# A nanobody against a DUF551 domain: reading the interface one change at a time

## The target surface

The binder covers a patch of short strands and adjoining loops on a DUF551 domain-containing protein from Hyphomicrobiales. The patch is rich in valine and also presents a histidine and a pair of aspartates. The binder is a nanobody (VHH) of 124 residues. All structures and binding changes here are computed from modelled interfaces, and none is measured.

The target sequence, which may be one domain of the protein, is: MWNPIASAPSGPNLQLAVFDQDGVHVLVFPCRKEPMGWKNAATGARVDVHPTHWRPWDPDKSDWDPMQNSH

The starting nanobody is: QVKLEESGGGLVQAGGSLRLSCAASERTVNRHSMAWFRQAPGAEREFVAVISPNGDRTYYADSVKGRFTISRDNAKVTVYLQMNNLKREDTAVYFCAVSIVTRLSPKEQFYAYWGQGTQVTVSS

Predicted starting complex, target first:
């Protein structure tokens, strides 16, 4: 279940995605909300992609959810 | 920060071949899809090819399909572009880039960490 990015909480690790006309593009690393954008929670690096949706990061699922990626 | 270094560019006659290499500074790059893009003078940067982390899936722009082959060697943390039957329209600066998304995508917005580029010039 993907949530609109406007509702993203600060604090927890999140899985981010970009929804567009081609489908769902899931970012491959955990992200955290920052005051001025997003960071890669594994490395601390700034994330320059503009995500549209989020869901909780599941540390037991390093691959993306097949049901969300099936288009 | 991840650093990418392209090499193998140069001047080649039409119909000839070149092989480009892109060496990455960090082994974490092996977990990402990797792509080649190119930019001719006065044009927007265009997608060329992308390869999955383990190399089992590839996707090519129509303009290069059948002539170019993307490959990777994860032991060397290096991505290659074999370019055969080169044409004048292949003249461009070629860049490698690291994907931050799971899908193989031609869209530039899904790539972070870009190399400096290597010039390929195809003469008649």
């Amino acid at each position: 279940m993907w949530n609109p990015i406007a509702s993203a909480p600060s604090g927890p690790n999140l899985q981010l995605a970009v929804f567009d006309q081609d489908g769902v593009h899931v970012l491959v690393f955990p992200c955290r909300k920052e005051p001025m954008g997003w960071k890669n929670a594994a490395t601390g690096a700034r994330v320059d992609v503009h995500p549209t949706h989020w869901r909780p990061w599941d540390p037991d699922k390093s691959d993306w959810d097949p049901m969300q990626n099936s288009h | 920060q991840v650093k990418l270094e392209e090499s193998g560019g140069g001047l080649v006659q039409a119909g000839g071949s070149l092989r480009l290499s892109c060496a990455a500074s960090e082994r974490t790059v092996n977990r990402h899809s990797m792509a080649w893009f190119r930019q001719a003078p006065g044009a927007e940067r265009e997608f060329v090819a992308v390869i999955s982390p383990n190399g089992d899936r590839t996707y090519y722009a129509d303009s290069v399909k059948g002539r170019f082959t993307i490959s990777r060697d994860n032991a060397k943390v290096t991505v290659y572009l074999q370019m055969n039957n080169l044409k004048r329209e292949d003249t461009a600066v070629y860049f490698c880039a690291v994907s931050i998304v799971t899908r193989l995508s031609p869209k530039e917005q899904f790539y972070a960490y870009w190399g400096q580029g290597t010039q390929v010039t195809v003469s008649s």

Residues are numbered sequentially along each chain, without an antibody numbering scheme. At the start, the binder's main contacts all come from its CDR3 loop. Its I100 and T102 form backbone-to-backbone hydrogen bonds with target V28 and V26, respectively. The I100 side chain rests against target F29 and V49, while binder V101 lies along target H25, V26 and L27.

Further along the loop, binder R103 leans on target H25 and hydrogen-bonds to the backbone of target D22. Binder K107 forms salt bridges with target D20 and D22, and binder F110 sits against target V18 and H25.

Every change below is made in the binder. Each variant is built from, and compared with, the working design, meaning the best one so far.

## Around target V18 and V28

Is F110L, in CDR3, worth making?

Probably not, as binding is predicted to fall sharply. F110 lays its ring against target V18 and H25, and with leucine there the model cannot place the binder reliably. Leucine is hydrophobic too, but it is smaller and has no flat face, so it may cover the two residues less well. The working design keeps F110.

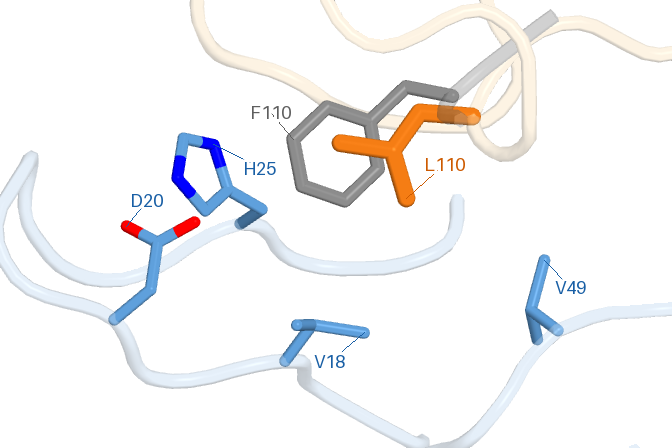
F110L is shown with the old side chain in grey, the new one in orange, and target V18, D20, H25 and V49 in blue. Only one of the repeated predictions is pictured each time, with dashes for its possible hydrogen bonds; the text goes by what most predictions agree on, which may be fewer bonds.

How would you characterise the impact of H32Y, in CDR1, on the bound state?

The modelled bound state is essentially unaltered. H32 only grazes target V28, whereas the larger tyrosine settles against it. That fuller contact brings no clear gain, perhaps because it lies at the margin of the interface. H32 stays.

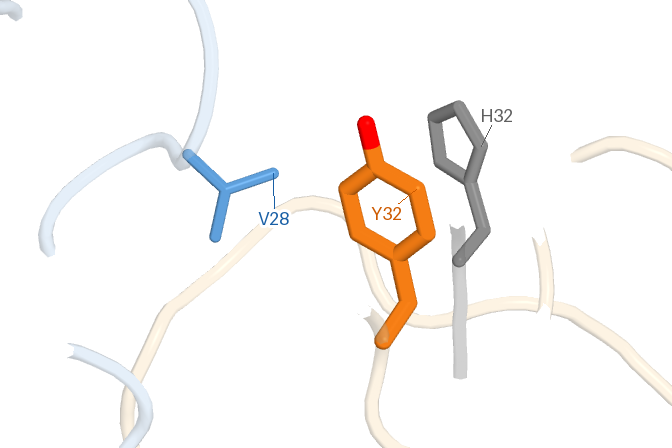
H32Y is shown beside target V28.

Briefly, what do T102V and Y113V together do to binding?

They improve it, by prediction. Valine at binder position 102 keeps the backbone hydrogen bond and side-chain contact with target V26, and also reaches target V28. It has nearly the shape of threonine, with a methyl in place of the hydroxyl, which plausibly suits these nonpolar neighbours. Further along CDR3, Y113 only brushes target A45, and V113 has no lasting contact with the target. Neither change is tested alone, so the credit belongs to the pair. Both enter the working design.

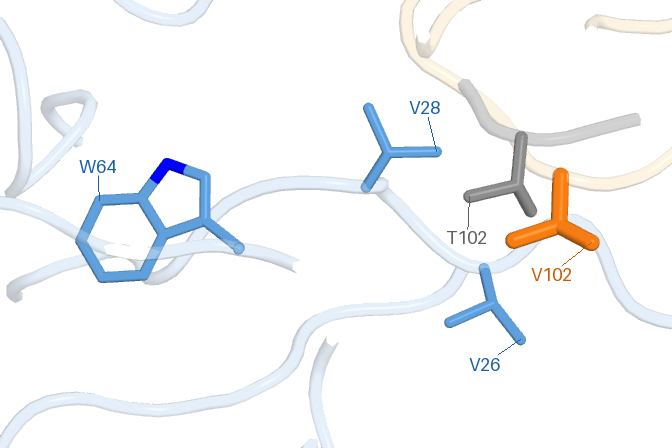
T102V is shown with target V26, V28 and W64.

Assume F110Y is introduced. Is binding predicted to drop?

Yes, it is predicted to drop. Tyrosine preserves the ring's contacts with target V18 and H25 and adds a hydrogen bond to target D20, so the contacts alone do not explain the loss. The hydroxyl may cost more to remove from water than the bond repays, or it may disturb the salt bridge between D20 and binder K107. The working design retains phenylalanine.

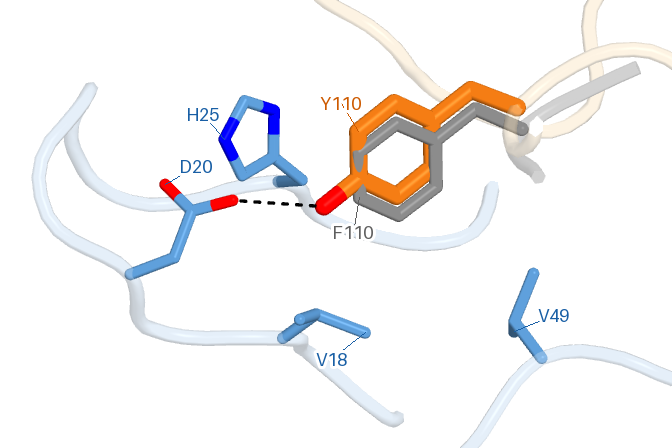
F110Y is shown among target V18, D20, H25 and V49.

## Around target H25 and V49

Are R103T and Q109K, both in CDR3, worth making together?

Not for binding, where little change is expected. In the working design, R103 now only skims target D22, G23, V24 and H25. Threonine sits against H25 and hydrogen-bonds to it, while binder position 109 stays in faint contact with target V49 as either glutamine or lysine. The binder also shifts on the target. The new bond may be worth little, or the lysine or the shift may offset it. Neither change is kept.

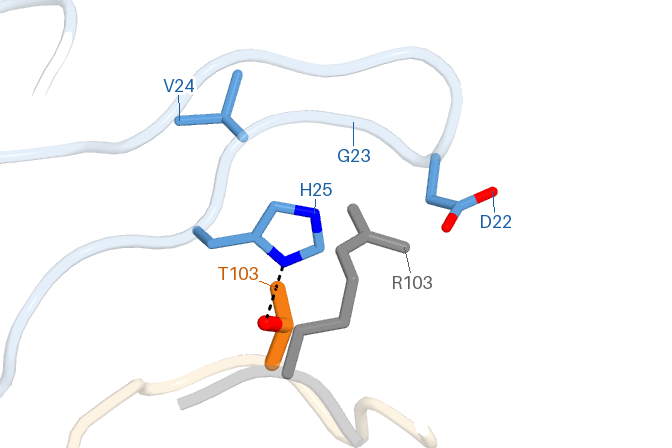
R103T is shown with target D22, G23, V24 and H25.

What impact does Q109M have on the bound state?

The bound state is predicted to be strongly destabilised. Q109 makes only glancing contact with target V49, yet the methionine variant has no dependable docked position. So slight a contact does not explain the result. The polar glutamine may help CDR3 hold its shape, but that is conjecture. Q109 remains.

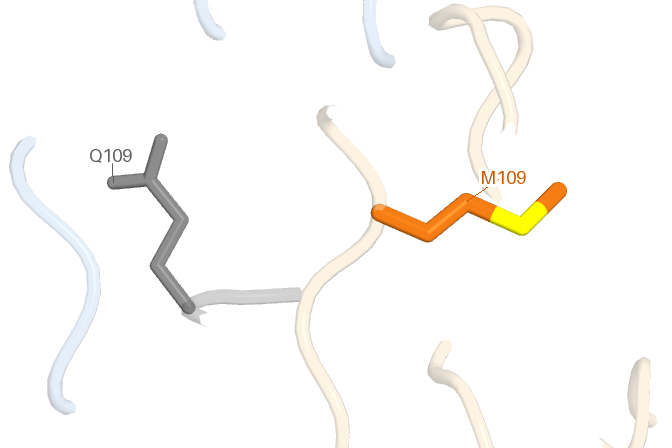
Q109M is shown with the variant laid onto the earlier design's pose, where no target residue is close enough to be drawn.

How does R103D affect binding?

It greatly improves predicted binding. The long arginine, loosely draped over target residues 22 to 25, gives way to a short aspartate that nestles against target H25 and hydrogen-bonds to it. A carboxylate is a good acceptor for a histidine ring's NH, and a better partner still if the ring carries some positive charge.

Threonine also bonds to H25, without a net gain in its paired variant, so the charge or geometry of aspartate probably matters beyond the mere presence of a bond. D103 joins V102 and V113 in the working design.

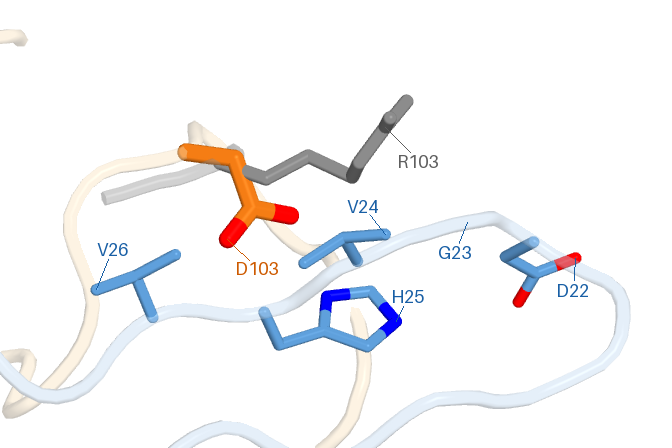
R103D is shown alongside target D22, G23, V24, H25 and V26.

Suppose V102I and D103Q are introduced together. Is binding predicted to drop?

Yes, a drop is predicted. In the current working design, V102 touches target V26 and W64. Isoleucine keeps both contacts and the backbone bond to V26, and adds target V28. Glutamine at 103 still lies against target H25, but its hydrogen bond goes to the backbone of V26 instead. Losing the carboxylate's bond to H25 is a plausible cause, although the extra bulk at 102 could contribute. Both changes are set aside.

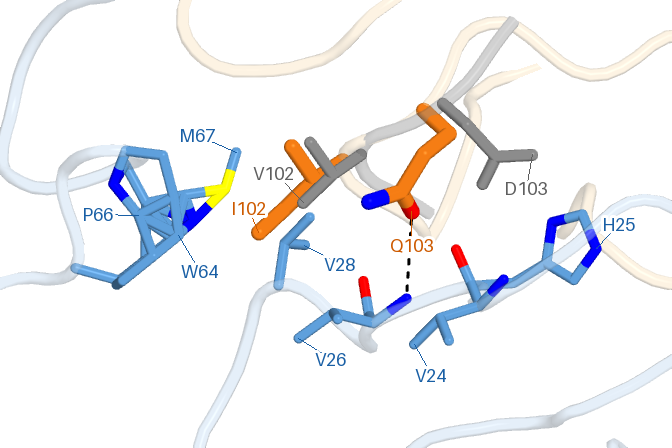
V102I and D103Q are shown with target residues including H25, V26, V28 and W64.

## The stretch from target H25 to F29, and the binder's CDR1

Would V101N be a worthwhile change?

Probably not, since a large loss of binding is predicted. V101 lies along target H25, V26 and L27, between the two binder residues that pair with the target's backbone. With asparagine, no trustworthy bound arrangement emerges. A polar amide probably fits poorly in this largely nonpolar spot, and losing a branched residue that favours an extended backbone may weaken the pairing on either side. V101 stays.

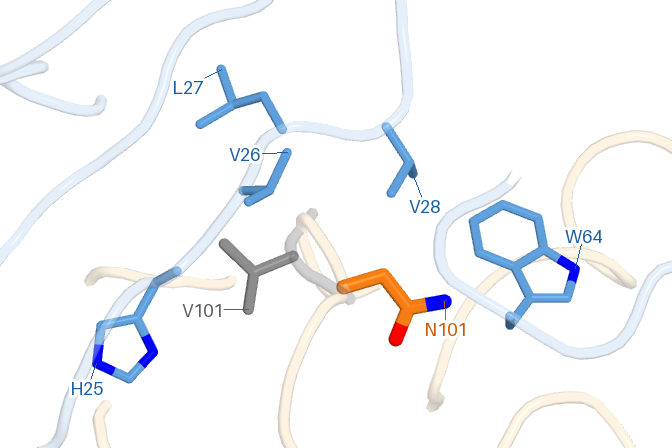
V101N is shown with target H25, V26, L27, V28 and W64.

How would you describe the combined impact of I100L and F110L on the bound state?

The bound state is destabilised in the model. Leucine at 100 keeps the backbone bond to target V28 and the contact with target F29, but loses target V49. Leucine at 110 still meets target V18 and H25, and binder V102 picks up target V28.

This variant does dock with L110, so leucine there does not rule out a complex. The loss could come from the missing V49 contact, the missing ring, or both. The working design keeps I100 and F110.

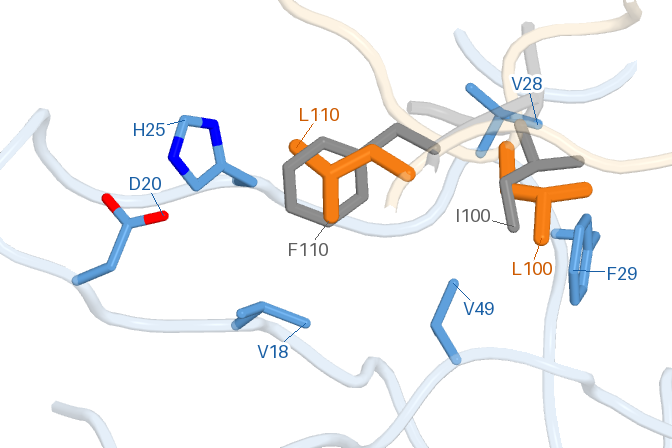
I100L and F110L are shown with target V18, D20, H25, V28, F29 and V49.

Briefly, what does R31E in CDR1 do to binding?

It has no appreciable predicted effect. Neither arginine nor glutamate at this binder position keeps a steady hold on the target. Even reversing the charge makes little difference, which fits a side chain that mostly faces solvent. R31 is left in place.

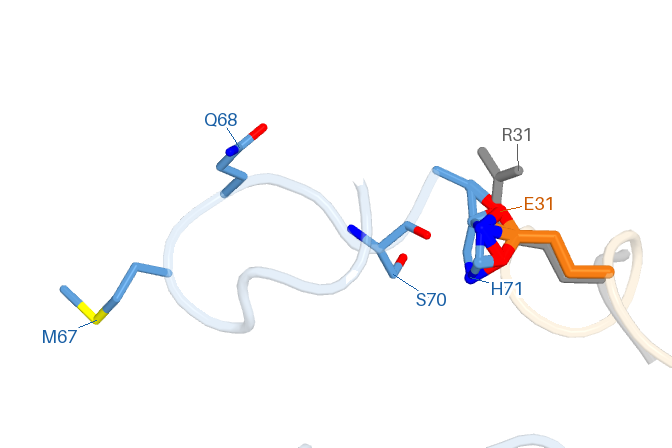
R31E is shown with target M67, Q68, S70 and H71.

Assume R31S and V102W are both introduced. Is binding predicted to drop?

Yes, it is predicted to weaken. Serine at 31, like arginine, makes no persistent contact. Tryptophan at 102 keeps the backbone bond and contact with target V26 and spreads to target V28, P66 and M67, but no longer rests on target W64. Since position 31 tolerates a charge reversal, the bulky tryptophan is the likelier cause, though this variant does not isolate it. Touching more residues need not mean fitting them better. Neither change is adopted.

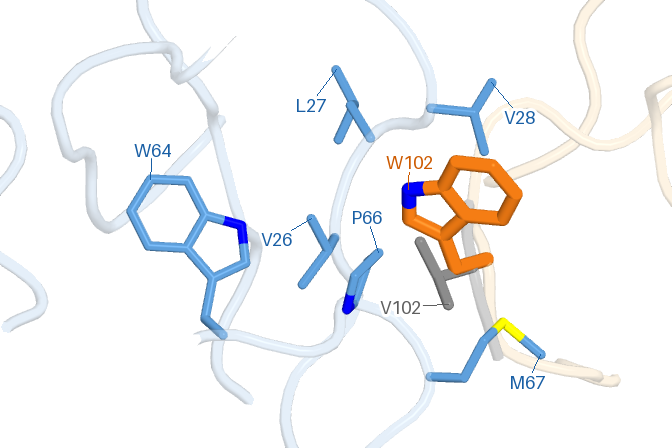
V102W is shown among target V26, L27, V28, W64, P66 and M67.

Is the pair V101M and K107Y worth making?

Probably not, for binding is predicted to fall steeply. Methionine retains the contacts of V101 with target H25, V26 and L27 and extends to target V49, while binder V102 gains target V28. Tyrosine at 107 lies against target D22 and hydrogen-bonds to it, but the salt bridges to D20 and D22 are gone. Leaving two acidic residues without their positive partner is a likely cost, and flexible methionine may also brace the loop less well than valine. Their shares cannot be separated, and the working design is unchanged.

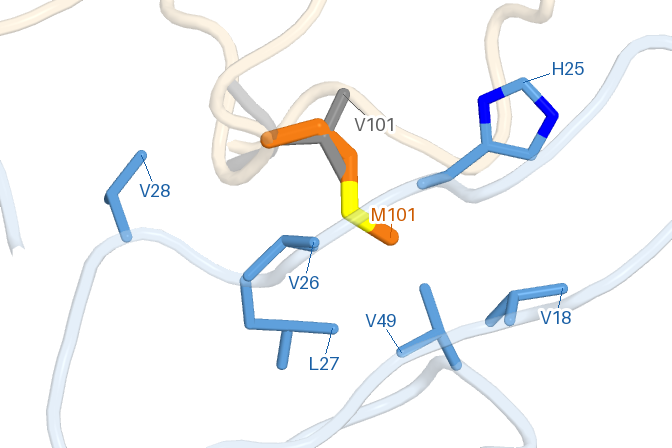
V101M is shown with target V18, H25, V26, L27, V28 and V49.

How do I100G and D103I together affect the bound state?

They are predicted to destabilise it severely, and the model finds no convincing placement for the binder. Glycine removes the side chain that meets target F29 and V49, and its flexibility may loosen the backbone bond to target V28. Isoleucine at 103 has no side-chain group able to hydrogen-bond to target H25. Either loss could be damaging, and neither change is carried forward.

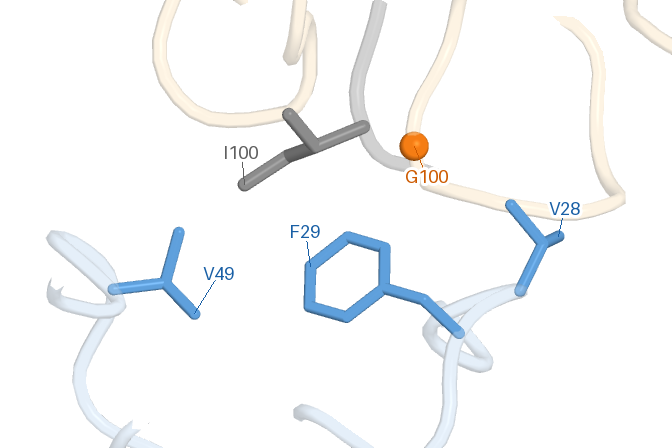
I100G is shown with target V28, F29 and V49.

In short, what does H32P mean for binding?

Predicted binding stays about the same. The light touch of H32 on target V28 disappears, and proline forms no stable contact in its place. Together with H32Y, this suggests that the contact matters little whether it is enlarged or removed. The working design keeps histidine.

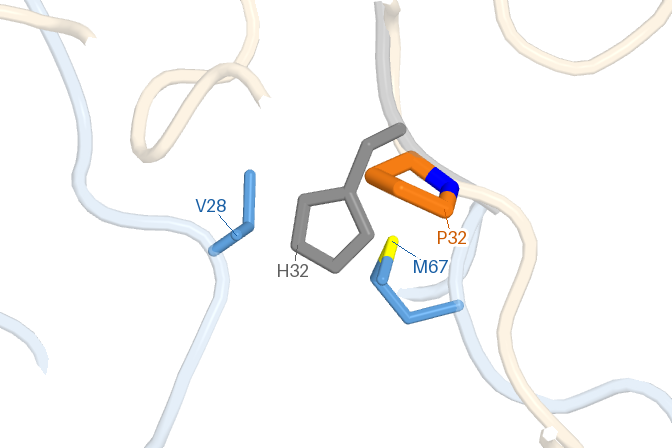
H32P is shown with target V28 and M67.

## Target D20, D22 and H25

If K107L is introduced, is binding predicted to drop?

Yes, the prediction is for weaker binding. K107 forms salt bridges with target D20 and D22, whereas leucine hardly reaches either and has no charge to offer. This single change supports the inference that the acidic pair favours a positive partner, and it suggests that losing lysine accounts for some of the earlier decline with V101M and K107Y. K107 is retained.

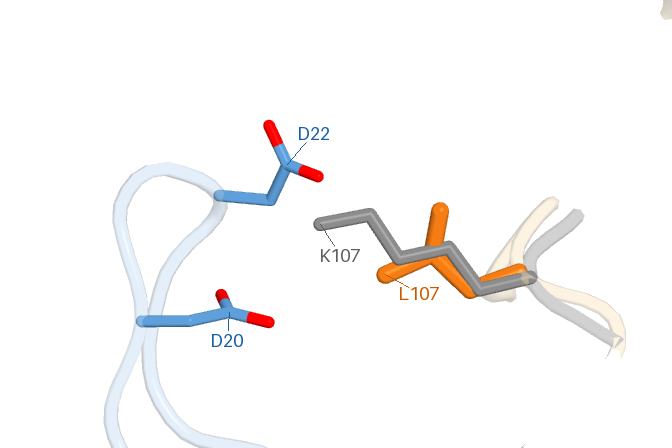
K107L is shown opposite target D20 and D22.

Is there a case for making D103A?

Probably not, as a large fall in binding is expected. Alanine loses both the hydrogen bond and the close contact with target H25, finds no other steady partner, and the binder moves on the target. Aspartate therefore appears to help hold the loop in place, and the benefit of R103D seems to involve more than removing a bulky arginine. D103 stays.

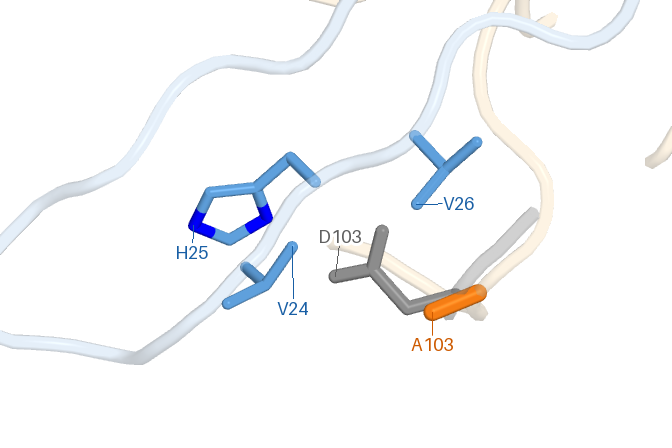
D103A is shown beside target V24, H25 and V26.

How would you characterise the impact of D103H on the bound state?

The computed bound state is greatly destabilised. Histidine gives up the bond and contact that aspartate makes with target H25, and merely brushes target V24. Binder V102 gains a contact with target V28, which does not make up the difference. Histidine can form hydrogen bonds, but its larger ring lacks a negative charge and apparently cannot take the carboxylate's place. The working design keeps D103.

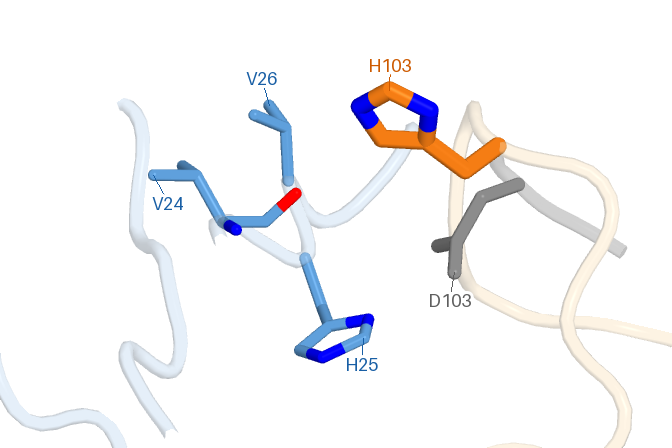
D103H is shown with target V24, H25 and V26.

## The whole interface

The best design overall carries T102V, R103D and Y113V. Its predicted binding is far better than that of the starting nanobody, and confidence in its modelled interface is moderate.

Its sequence is: QVKLEESGGGLVQAGGSLRLSCAASERTVNRHSMAWFRQAPGAEREFVAVISPNGDRTYYADSVKGRFTISRDNAKVTVYLQMNNLKREDTAVYFCAVSIVVDLSPKEQFYAVWGQGTQVTVSS

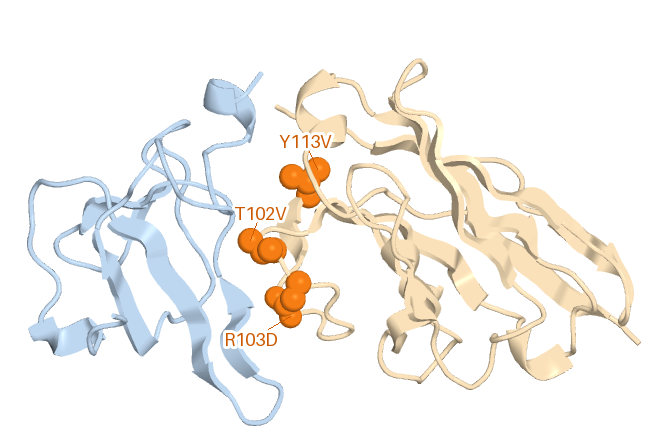
The final complex is shown with the target in pale blue, the binder in pale orange, and the side chains that differ from the start as orange spheres.

The predictions favour a binder whose CDR3 runs along the target, with the backbone of positions 100 and 102 bonded to target V28 and V26. Branched hydrophobic side chains suit this stretch: isoleucine at 100 for target F29 and V49, valine at 101 for target H25, V26 and L27, and valine at 102 for target V26 and W64. The evidence for 100 and 102 comes only from paired changes.

Around that stretch, the model prefers aspartate at 103 to hydrogen-bond with target H25, which gives the largest predicted gain. It also prefers a positive lysine at 107 for target D20 and D22, and phenylalanine at 110 against target V18 and H25. Binder positions 31 and 32 appear tolerant, with little to gain from the changes tried.

The predictions argue against asparagine at 101, alanine or histidine in place of D103, an uncharged residue at 107, methionine at 109, and leucine or tyrosine at 110. Variants that put glycine or leucine at 100, or enlarge 101 or 102, also fare worse, though each carries a second change. On this surface, the model favours side chains of matching shape and charge over those that simply add contacts.